# Side-chain recognition between a minibinder and an RNA 2',3'-cyclic phosphodiesterase

A phenylalanine sits among the charged residues of a loop in the RNA 2',3'-cyclic phosphodiesterase from Janthinobacterium. This loop and the nearby strands form much of the site addressed by a helical minibinder of 67 residues.

Target sequence: MSPDTHCPRLFYALWPDAATRAALAAWQARLQGKPVRVDKLHLTLAFLGQRPASDLPALLAILAQLPARPMPLLFDHASHFTQLALAWAALAQPSPALLDLRAACMRSLAQQGLAPRFEHDRFTPHVTLARQAPPPASQDFAPIAWQADELVLVESLKSSGDYRIVASRKLT

Starting binder: SKEDEELKKELTKKLRKIFSDPDTTLIGAMEYLKFYLEDHYDEEVVRKLGDEIEDLAIEVYKKEHGL

Backbone model:
Amino acid sequence: MSPDTHCPRLFYALWPDAATRAALAAWQARLQGKPVRVDKLHLTLAFLGQRPASDLPALLAILAQLPARPMPLLFDHASHFTQLALAWAALAQPSPALLDLRAACMRSLAQQGLAPRFEHDRFTPHVTLARQAPPPASQDFAPIAWQADELVLVESLKSSGDYRIVASRKLT
Amino acid sequence: SKEDEELKKELTKKLRKIFSDPDTTLIGAMEYLKFYLEDHYDEEVVRKLGDEIEDLAIEVYKKEHGL
Repeated sequence: MSPDTHCPRLFYALWPDAATRAALAAWQARLQGKPVRVDKLHLTLAFLGQRPASDLPALLAILAQLPARPMPLLFDHASHFTQLALAWAALAQPSPALLDLRAACMRSLAQQGLAPRFEHDRFTPHVTLARQAPPPASQDFAPIAWQADELVLVESLKSSGDYRIVASRKLT
Repeated sequence: SKEDEELKKELTKKLRKIFSDPDTTLIGAMEYLKFYLEDHYDEEVVRKLGDEIEDLAIEVYKKEHGL
């Protein structure tokens, strides 16, 4: 028994492969602000917040059972929210498969009594690239075609801000 | 403490401004708060208030959106 059991801060995400990370890093080099570390780049599927460790078995089961297949995602521009000073990679168009996966994830969480406290939040798929960022100076970015095929449950470590992959599922 | 309450008041002001933009999501605001605390405060403050900022962000979000 571990006396150091914590309430991990968790989220589900699609996890970019090395080639996609390199392509996103090339976008980061064209942005101002403070870049997100390349090893932290991700597309959040569902933010779960802090959860008692006793929730982990159900969260892992959901990860394993979500009806998900590899999906093509195309990033073609950088978006910016002035009030947040965040620049992020935006999708060229809605991805029905991604929206369906998000909806399935939220339904599975609700069925297990694990729904996020504010489950009605608008879902805007994105990869955050830089903080403390002004609007992008241009939109001359090479599009990134990402065949997303890795779904993860991630812990955001409170003190360091580092991410720890709790579990990974390769989509096939 | 008084220091914690003052920080929460400051964060509340930031959140109200942030949510005045109808395109801002709760998840985006949480991401912003995480970066803000990491960039401006030491590990003890980030850890101490990390649990509370979720509650604060959700409360302000609901109020600003009439929920």

Nothing here is measured in a laboratory: structures and outcomes alike are computed. Each variant is compared with the parent, the best design up to that point, and a replacement is carried forward only where stated.

## 1. I27F in helix 2

The I27F variant's predicted affinity is about the same as the parent's. Binder Ile27 rests on target Phe47 and makes a backbone hydrogen bond to target Asp121. Phenylalanine keeps both and also reaches the target's Thr44 and His126. There seems to be room for a ring, but little reward for it.

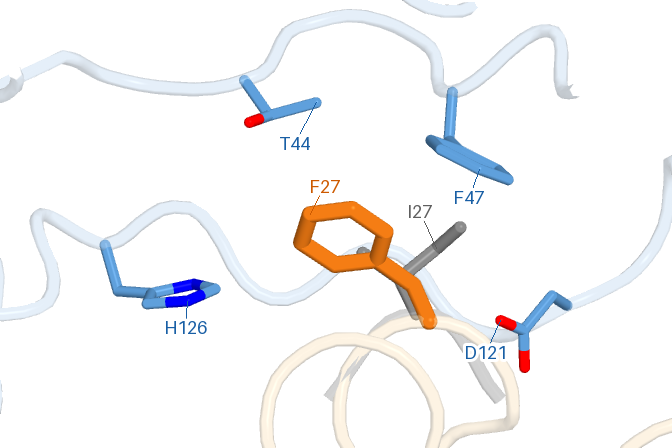
I27F beside target Thr44, Phe47, Asp121 and His126, with the old side chain gray, the new one orange and target residues blue. Each close-up shows one of several predicted models, with close polar atoms joined by dashes; the text counts only contacts that most of the models share.

## 2. E31L in helix 2

Variant E31L has a far lower predicted affinity than the parent. Binder Glu31 hydrogen-bonds to the target's His126 and Thr128. A leucine side chain cannot do so, and the variant finds no reliable binding arrangement. These polar groups probably need a polar partner.

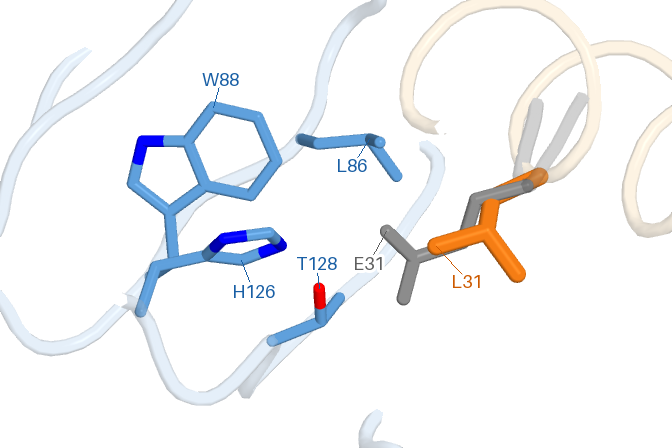
E31L laid onto the parent's pose, with target Leu86, Trp88, His126 and Thr128.

## 3. M30L in helix 2

M30L leaves the binder's modelled hold on the target much tighter. Binder Met30 lies against target Phe47, whereas leucine touches both Phe47 and Phe118. The binder's Thr25 and Ile27 also settle against target Asp121. The branched, less flexible side chain apparently fits the aromatic pair better. This variant becomes the parent.

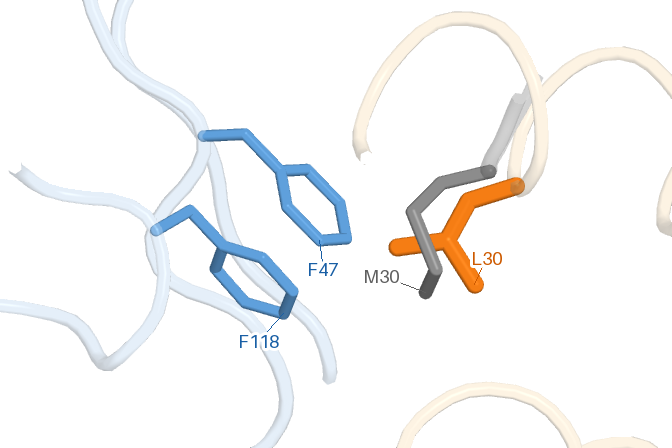
M30L with target Phe47 and Phe118.

## 4. Y61F in helix 3

Affinity is predicted to be far lower for Y61F than for the parent. Binder Tyr61 has no persistent target contact, while phenylalanine leans on target Asp121. Despite some gains elsewhere, the binder's Thr25 and Ile27 lose their packing on that aspartate, and binder Leu30 leaves target Phe118. Removing the hydroxyl may disturb how the binder meets this loop.

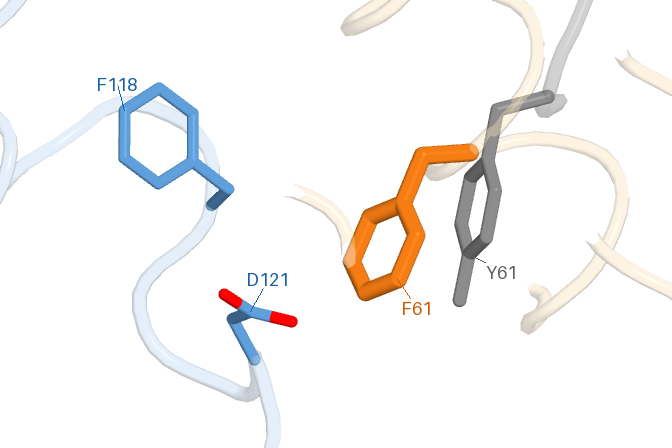
Y61F with target Phe118 and Asp121.

## 5. K34R in helix 2

For variant K34R, computed affinity is similar to the parent's. Binder Lys34 sits near the like charge of target Lys40. Arginine instead lies against target Arg9, which loses its bonds to the binder's Gly50 and Glu54. One positive neighbor is exchanged for another, with no evident net effect.

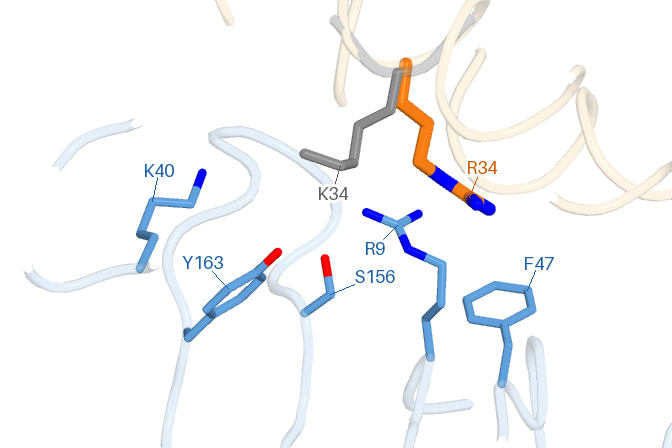
K34R with target Arg9, Lys40, Phe47, Ser156 and Tyr163.

## 6. D23E in the loop before helix 2

D23E leaves the predicted hold on the target roughly as it was. Binder Asp23 forms a salt bridge and a backbone hydrogen bond with target Arg122, and glutamate retains only the salt bridge. Either acid seems able to serve this flexible arginine.

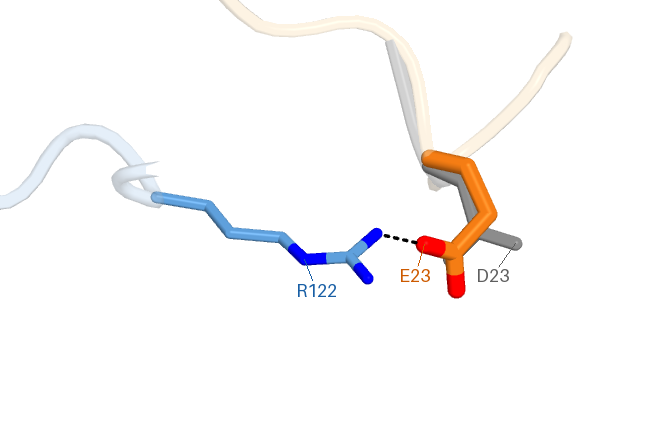
D23E with target Arg122.

## 7. F35L in helix 2

The F35L variant's expected affinity falls far below the parent's. Binder Phe35 nestles among the target's Val36, Leu86, Thr128 and Arg131. With leucine, the complex cannot be modelled with confidence. Hydrophobicity alone appears insufficient, and the patch may need the breadth of a flat ring.

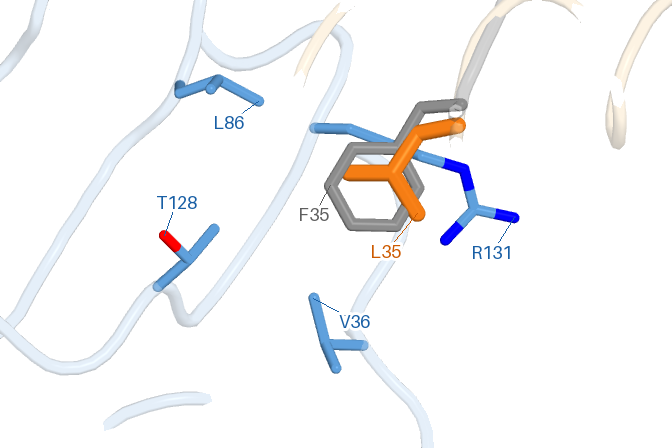
F35L with target Val36, Leu86, Thr128 and Arg131.

## 8. T24L in the loop before helix 2

Variant T24L is predicted to bind much more weakly than the parent. Both threonine and leucine touch target Leu84, but the surroundings shift. Binder Ile27 trades the target's Phe47 and Phe118 for Thr44, and binder Thr25 leaves target Asp121. New polar contacts elsewhere do not compensate. The larger side chain plausibly displaces the start of helix 2.

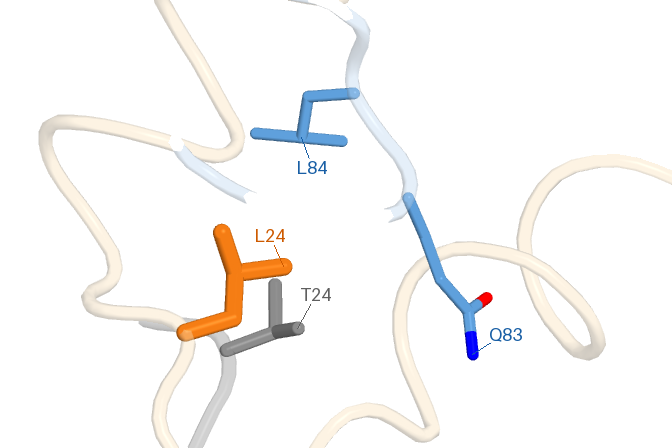
T24L with target Gln83 and Leu84.

## 9. E38N in helix 2

E38N greatly loosens the modelled hold. Binder Glu38 only grazes the target's Lys40 and Gly161, and asparagine makes no lasting contact. Packing is lost at the binder's Thr25, Glu31 and Phe35. So faint an original contact does not explain the drop, although the lost negative charge or asparagine's lower helix propensity could contribute.

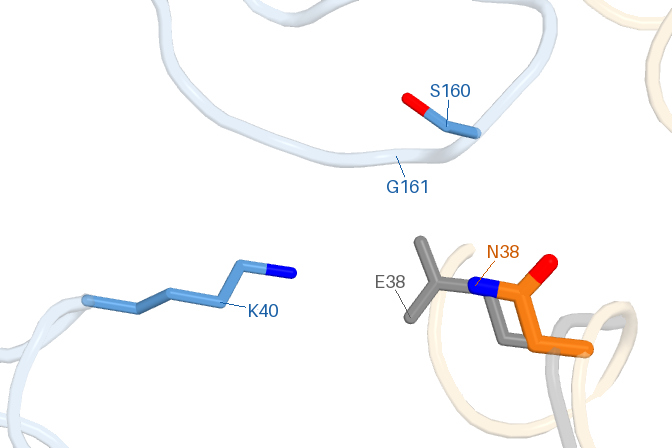
E38N with target Lys40, Ser160 and Gly161.

## 10. F35D in helix 2

Compared with the parent, F35D has a far lower computed affinity. Aspartate removes the ring that covers the target's Val36, Leu86, Thr128 and Arg131, and no dependable pose emerges, even though an acid could in principle pair with the arginine. As with leucine, the likely deficit is broad nonpolar packing.

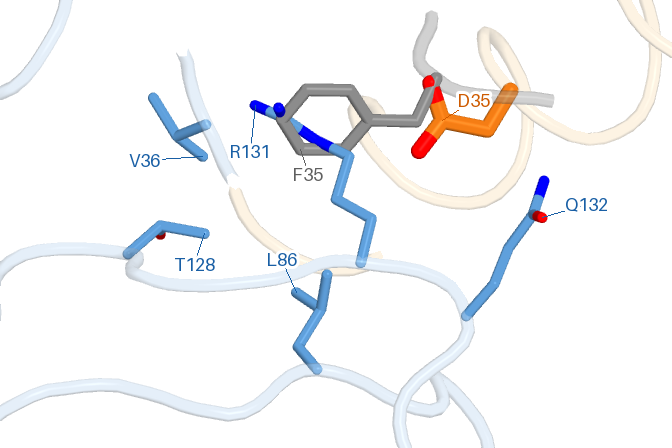
F35D with target Val36, Leu86, Thr128, Arg131 and Gln132.

## 11. D39Q in helix 2

For variant D39Q, predicted affinity is far below that of the parent. Binder Asp39 makes a salt bridge with target Arg131 and a hydrogen bond with target Gln132. Glutamine can form hydrogen bonds but is longer and neutral, and the binder's placement becomes uncertain. The charge pair probably helps secure this end of the helix.

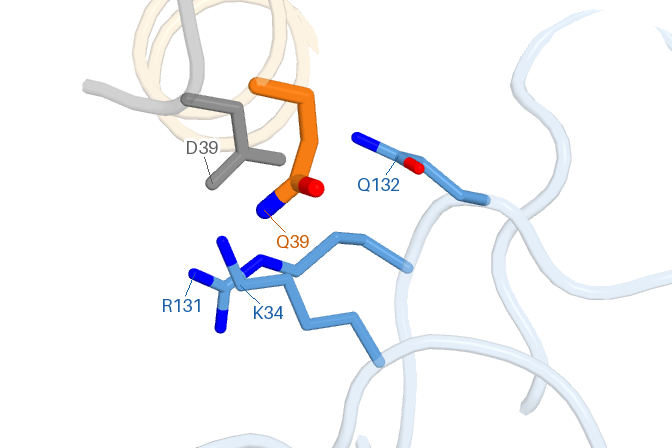
D39Q laid onto the parent's pose, with target Lys34, Arg131 and Gln132.

## 12. D51V in helix 3

D51V leaves the expected hold much looser. Binder Asp51 pairs with target Lys158 and has a backbone hydrogen bond with target Gln50. Valine merely rests on Gln50, and binder Ile27 loses packing on the target's Phe118 and Asp121. A nonpolar side chain seems poorly matched to this polar, positively charged edge.

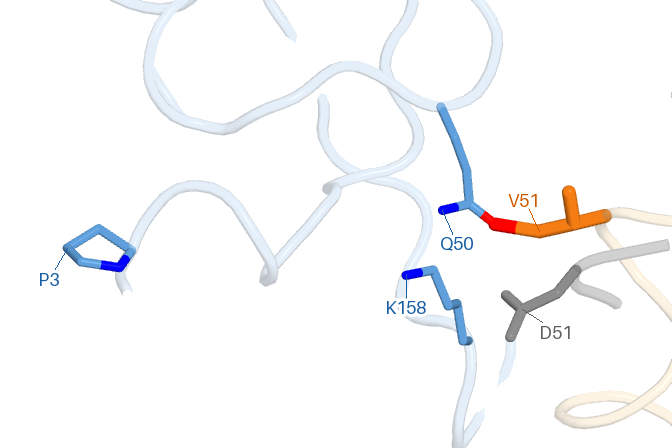
D51V with target Pro3, Gln50 and Lys158.

## 13. D39P in helix 2

The D39P variant's modelled affinity is far lower than the parent's. Proline offers no carboxylate to the target's Arg131 and Gln132, and no convincing complex results. It may also distort the helix, but the similar outcome with glutamine points to loss of the acid as a shared cause.

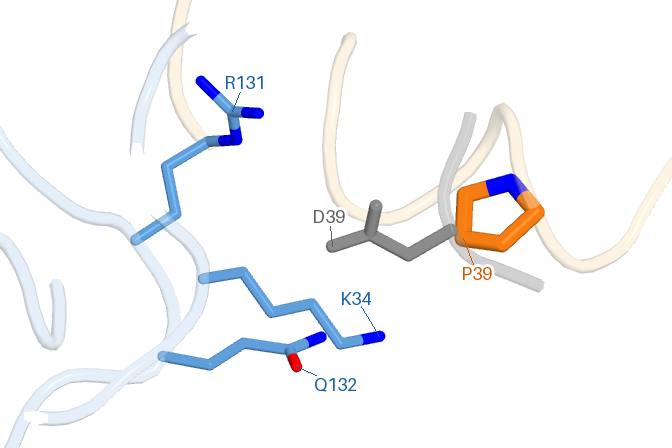
D39P with target Lys34, Arg131 and Gln132.

## 14. I18A in helix 1

Variant I18A has a higher predicted affinity than the parent. Alanine still touches target Leu84, as isoleucine does. Binder Glu31 gains a hydrogen bond to target His126, and binder Pro22 a backbone bond to target Arg122, while some packing by the binder's Thr25 and Ile27 is lost. Less bulk may let the binder seat more favorably. This variant, carrying M30L+I18A, becomes the parent.

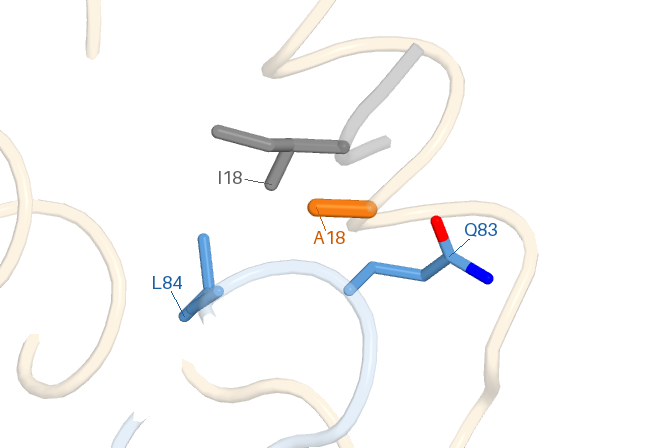
I18A with target Gln83 and Leu84.

## 15. L26A in helix 2

L26A tightens the computed hold on the target. Alanine preserves leucine's packing on the target's Phe118 and Asp121, along with the backbone hydrogen bond to Asp121. The binder's Leu30 and Glu54 now also reach Phe118, and binder Gly50 bonds to target Arg9. A small side chain apparently lets its neighbors close around the ring. The replacement joins the other two in the new parent.

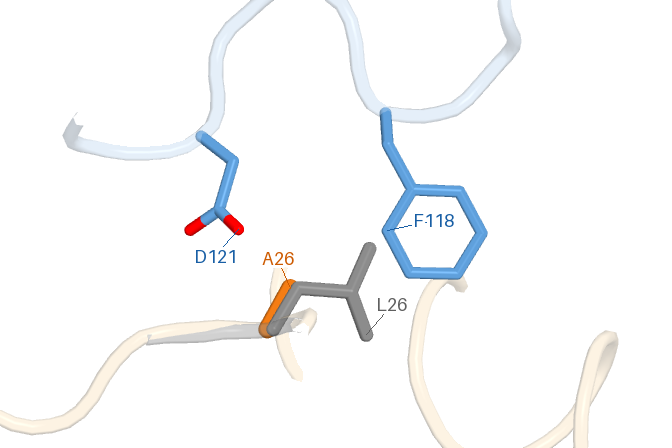
L26A with target Phe118 and Asp121.

## 16. G50I in helix 3

Predicted affinity for G50I is far lower than for the parent. Binder Gly50 hydrogen-bonds through its backbone to target Arg9. With isoleucine, the binder has no well-defined position on the target. A bulky, branched side chain probably obstructs the close approach that glycine allows.

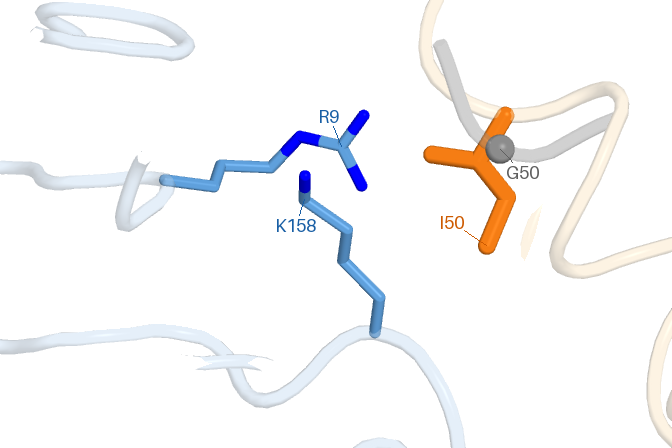
G50I laid onto the parent's pose, with target Arg9 and Lys158.

## 17. L33I in helix 2

Variant L33I is expected to bind more weakly than the parent. Neither side chain has a stable target contact, so the effect is presumably indirect. The binder's Lys14 and Ala18 lose the target's Gln83 and Leu84, respectively, while helix 3 gains hydrogen bonds to target Gln50. Branching closer to the backbone may alter how the helices fit together.

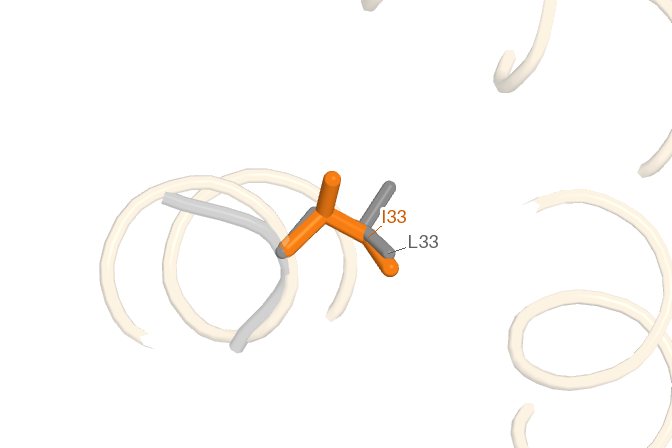
L33I, with no target residue close enough to be drawn.

## 18. A57L in helix 3

A57L leaves the modelled hold about unchanged. Alanine and leucine both contact target Phe118, but with leucine the binder's Ile27 and Leu30 no longer do. The extra bulk seems to redistribute packing around the ring without improving it.

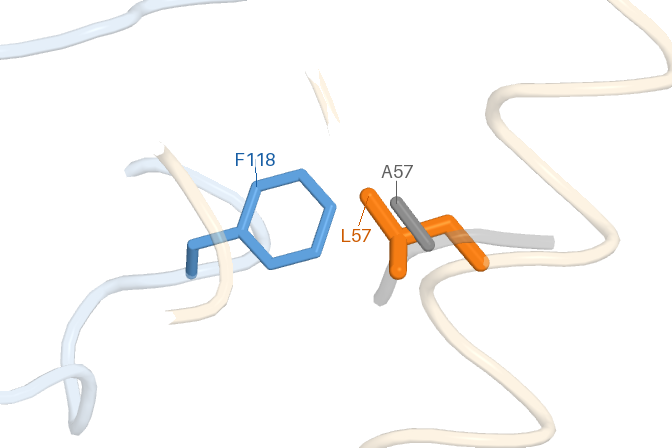
A57L with target Phe118.

## 19. A26K in helix 2

The A26K variant's predicted affinity is far lower than the parent's. Binder Ala26 fits against the target's Phe118 and Asp121, and lysine yields no trustworthy pose despite the nearby acid. Since leucine is accommodated and alanine does better, this position probably favors a small nonpolar group over a long, charged one.

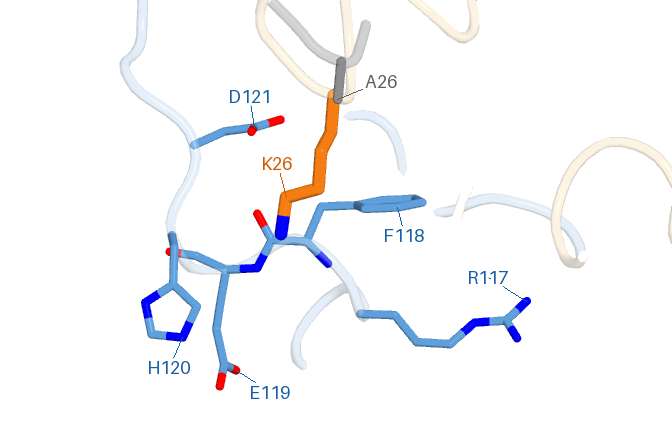
A26K with target Arg117, Phe118, Glu119, His120 and Asp121.

## What the target wants from a binder

The best design is I18A+L26A+M30L. It has a confidently modelled interface and is predicted to bind far better than the starting binder.

Final binder: SKEDEELKKELTKKLRKAFSDPDTTAIGALEYLKFYLEDHYDEEVVRKLGDEIEDLAIEVYKKEHGL

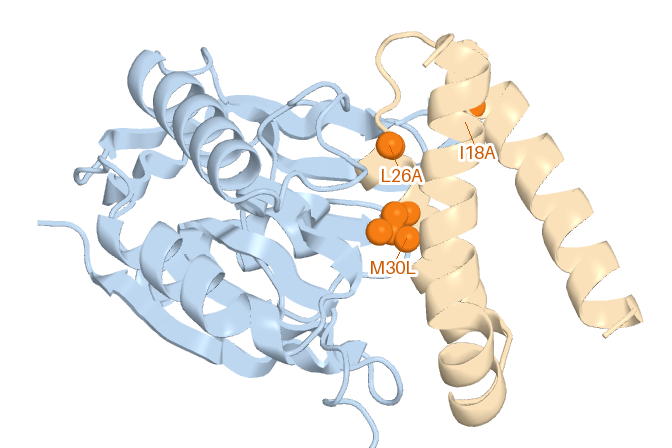
The whole final complex, with the target pale blue, the binder pale orange and the side chains that differ from the start as orange spheres.

The predictions favor a close nonpolar fit around the target's Phe47 and Phe118, with leucine at binder position 30 and alanine at 26, whose backbone bonds to target Asp121. Larger hydrophobic residues at binder positions 27 and 57 are tolerated but add nothing. Beside target Leu84, the preference is for small side chains, alanine at 18 and threonine at 24. Binder position 35 favors an aromatic ring against the target's Val36, Leu86 and Arg131.

The predictions also favor matched polar partners. Binder Glu31 serves target His126 and Thr128, binder Asp39 serves target Arg131, and binder Asp51 serves target Arg9 and Lys158. Either acid suits binder position 23, opposite target Arg122, while glycine at 50 allows a backbone approach to target Arg9.

The changes to avoid, on these predictions, are removing the acids at binder positions 31, 39 and 51, losing the ring at 35, adding bulk at 24 or 50, and placing lysine at 26. Residues with little direct contact also deserve care. The binder's Leu33, Glu38 and Tyr61 are each favored over the replacement tried, and in the final model Tyr61 hydrogen-bonds to the backbone of target His120.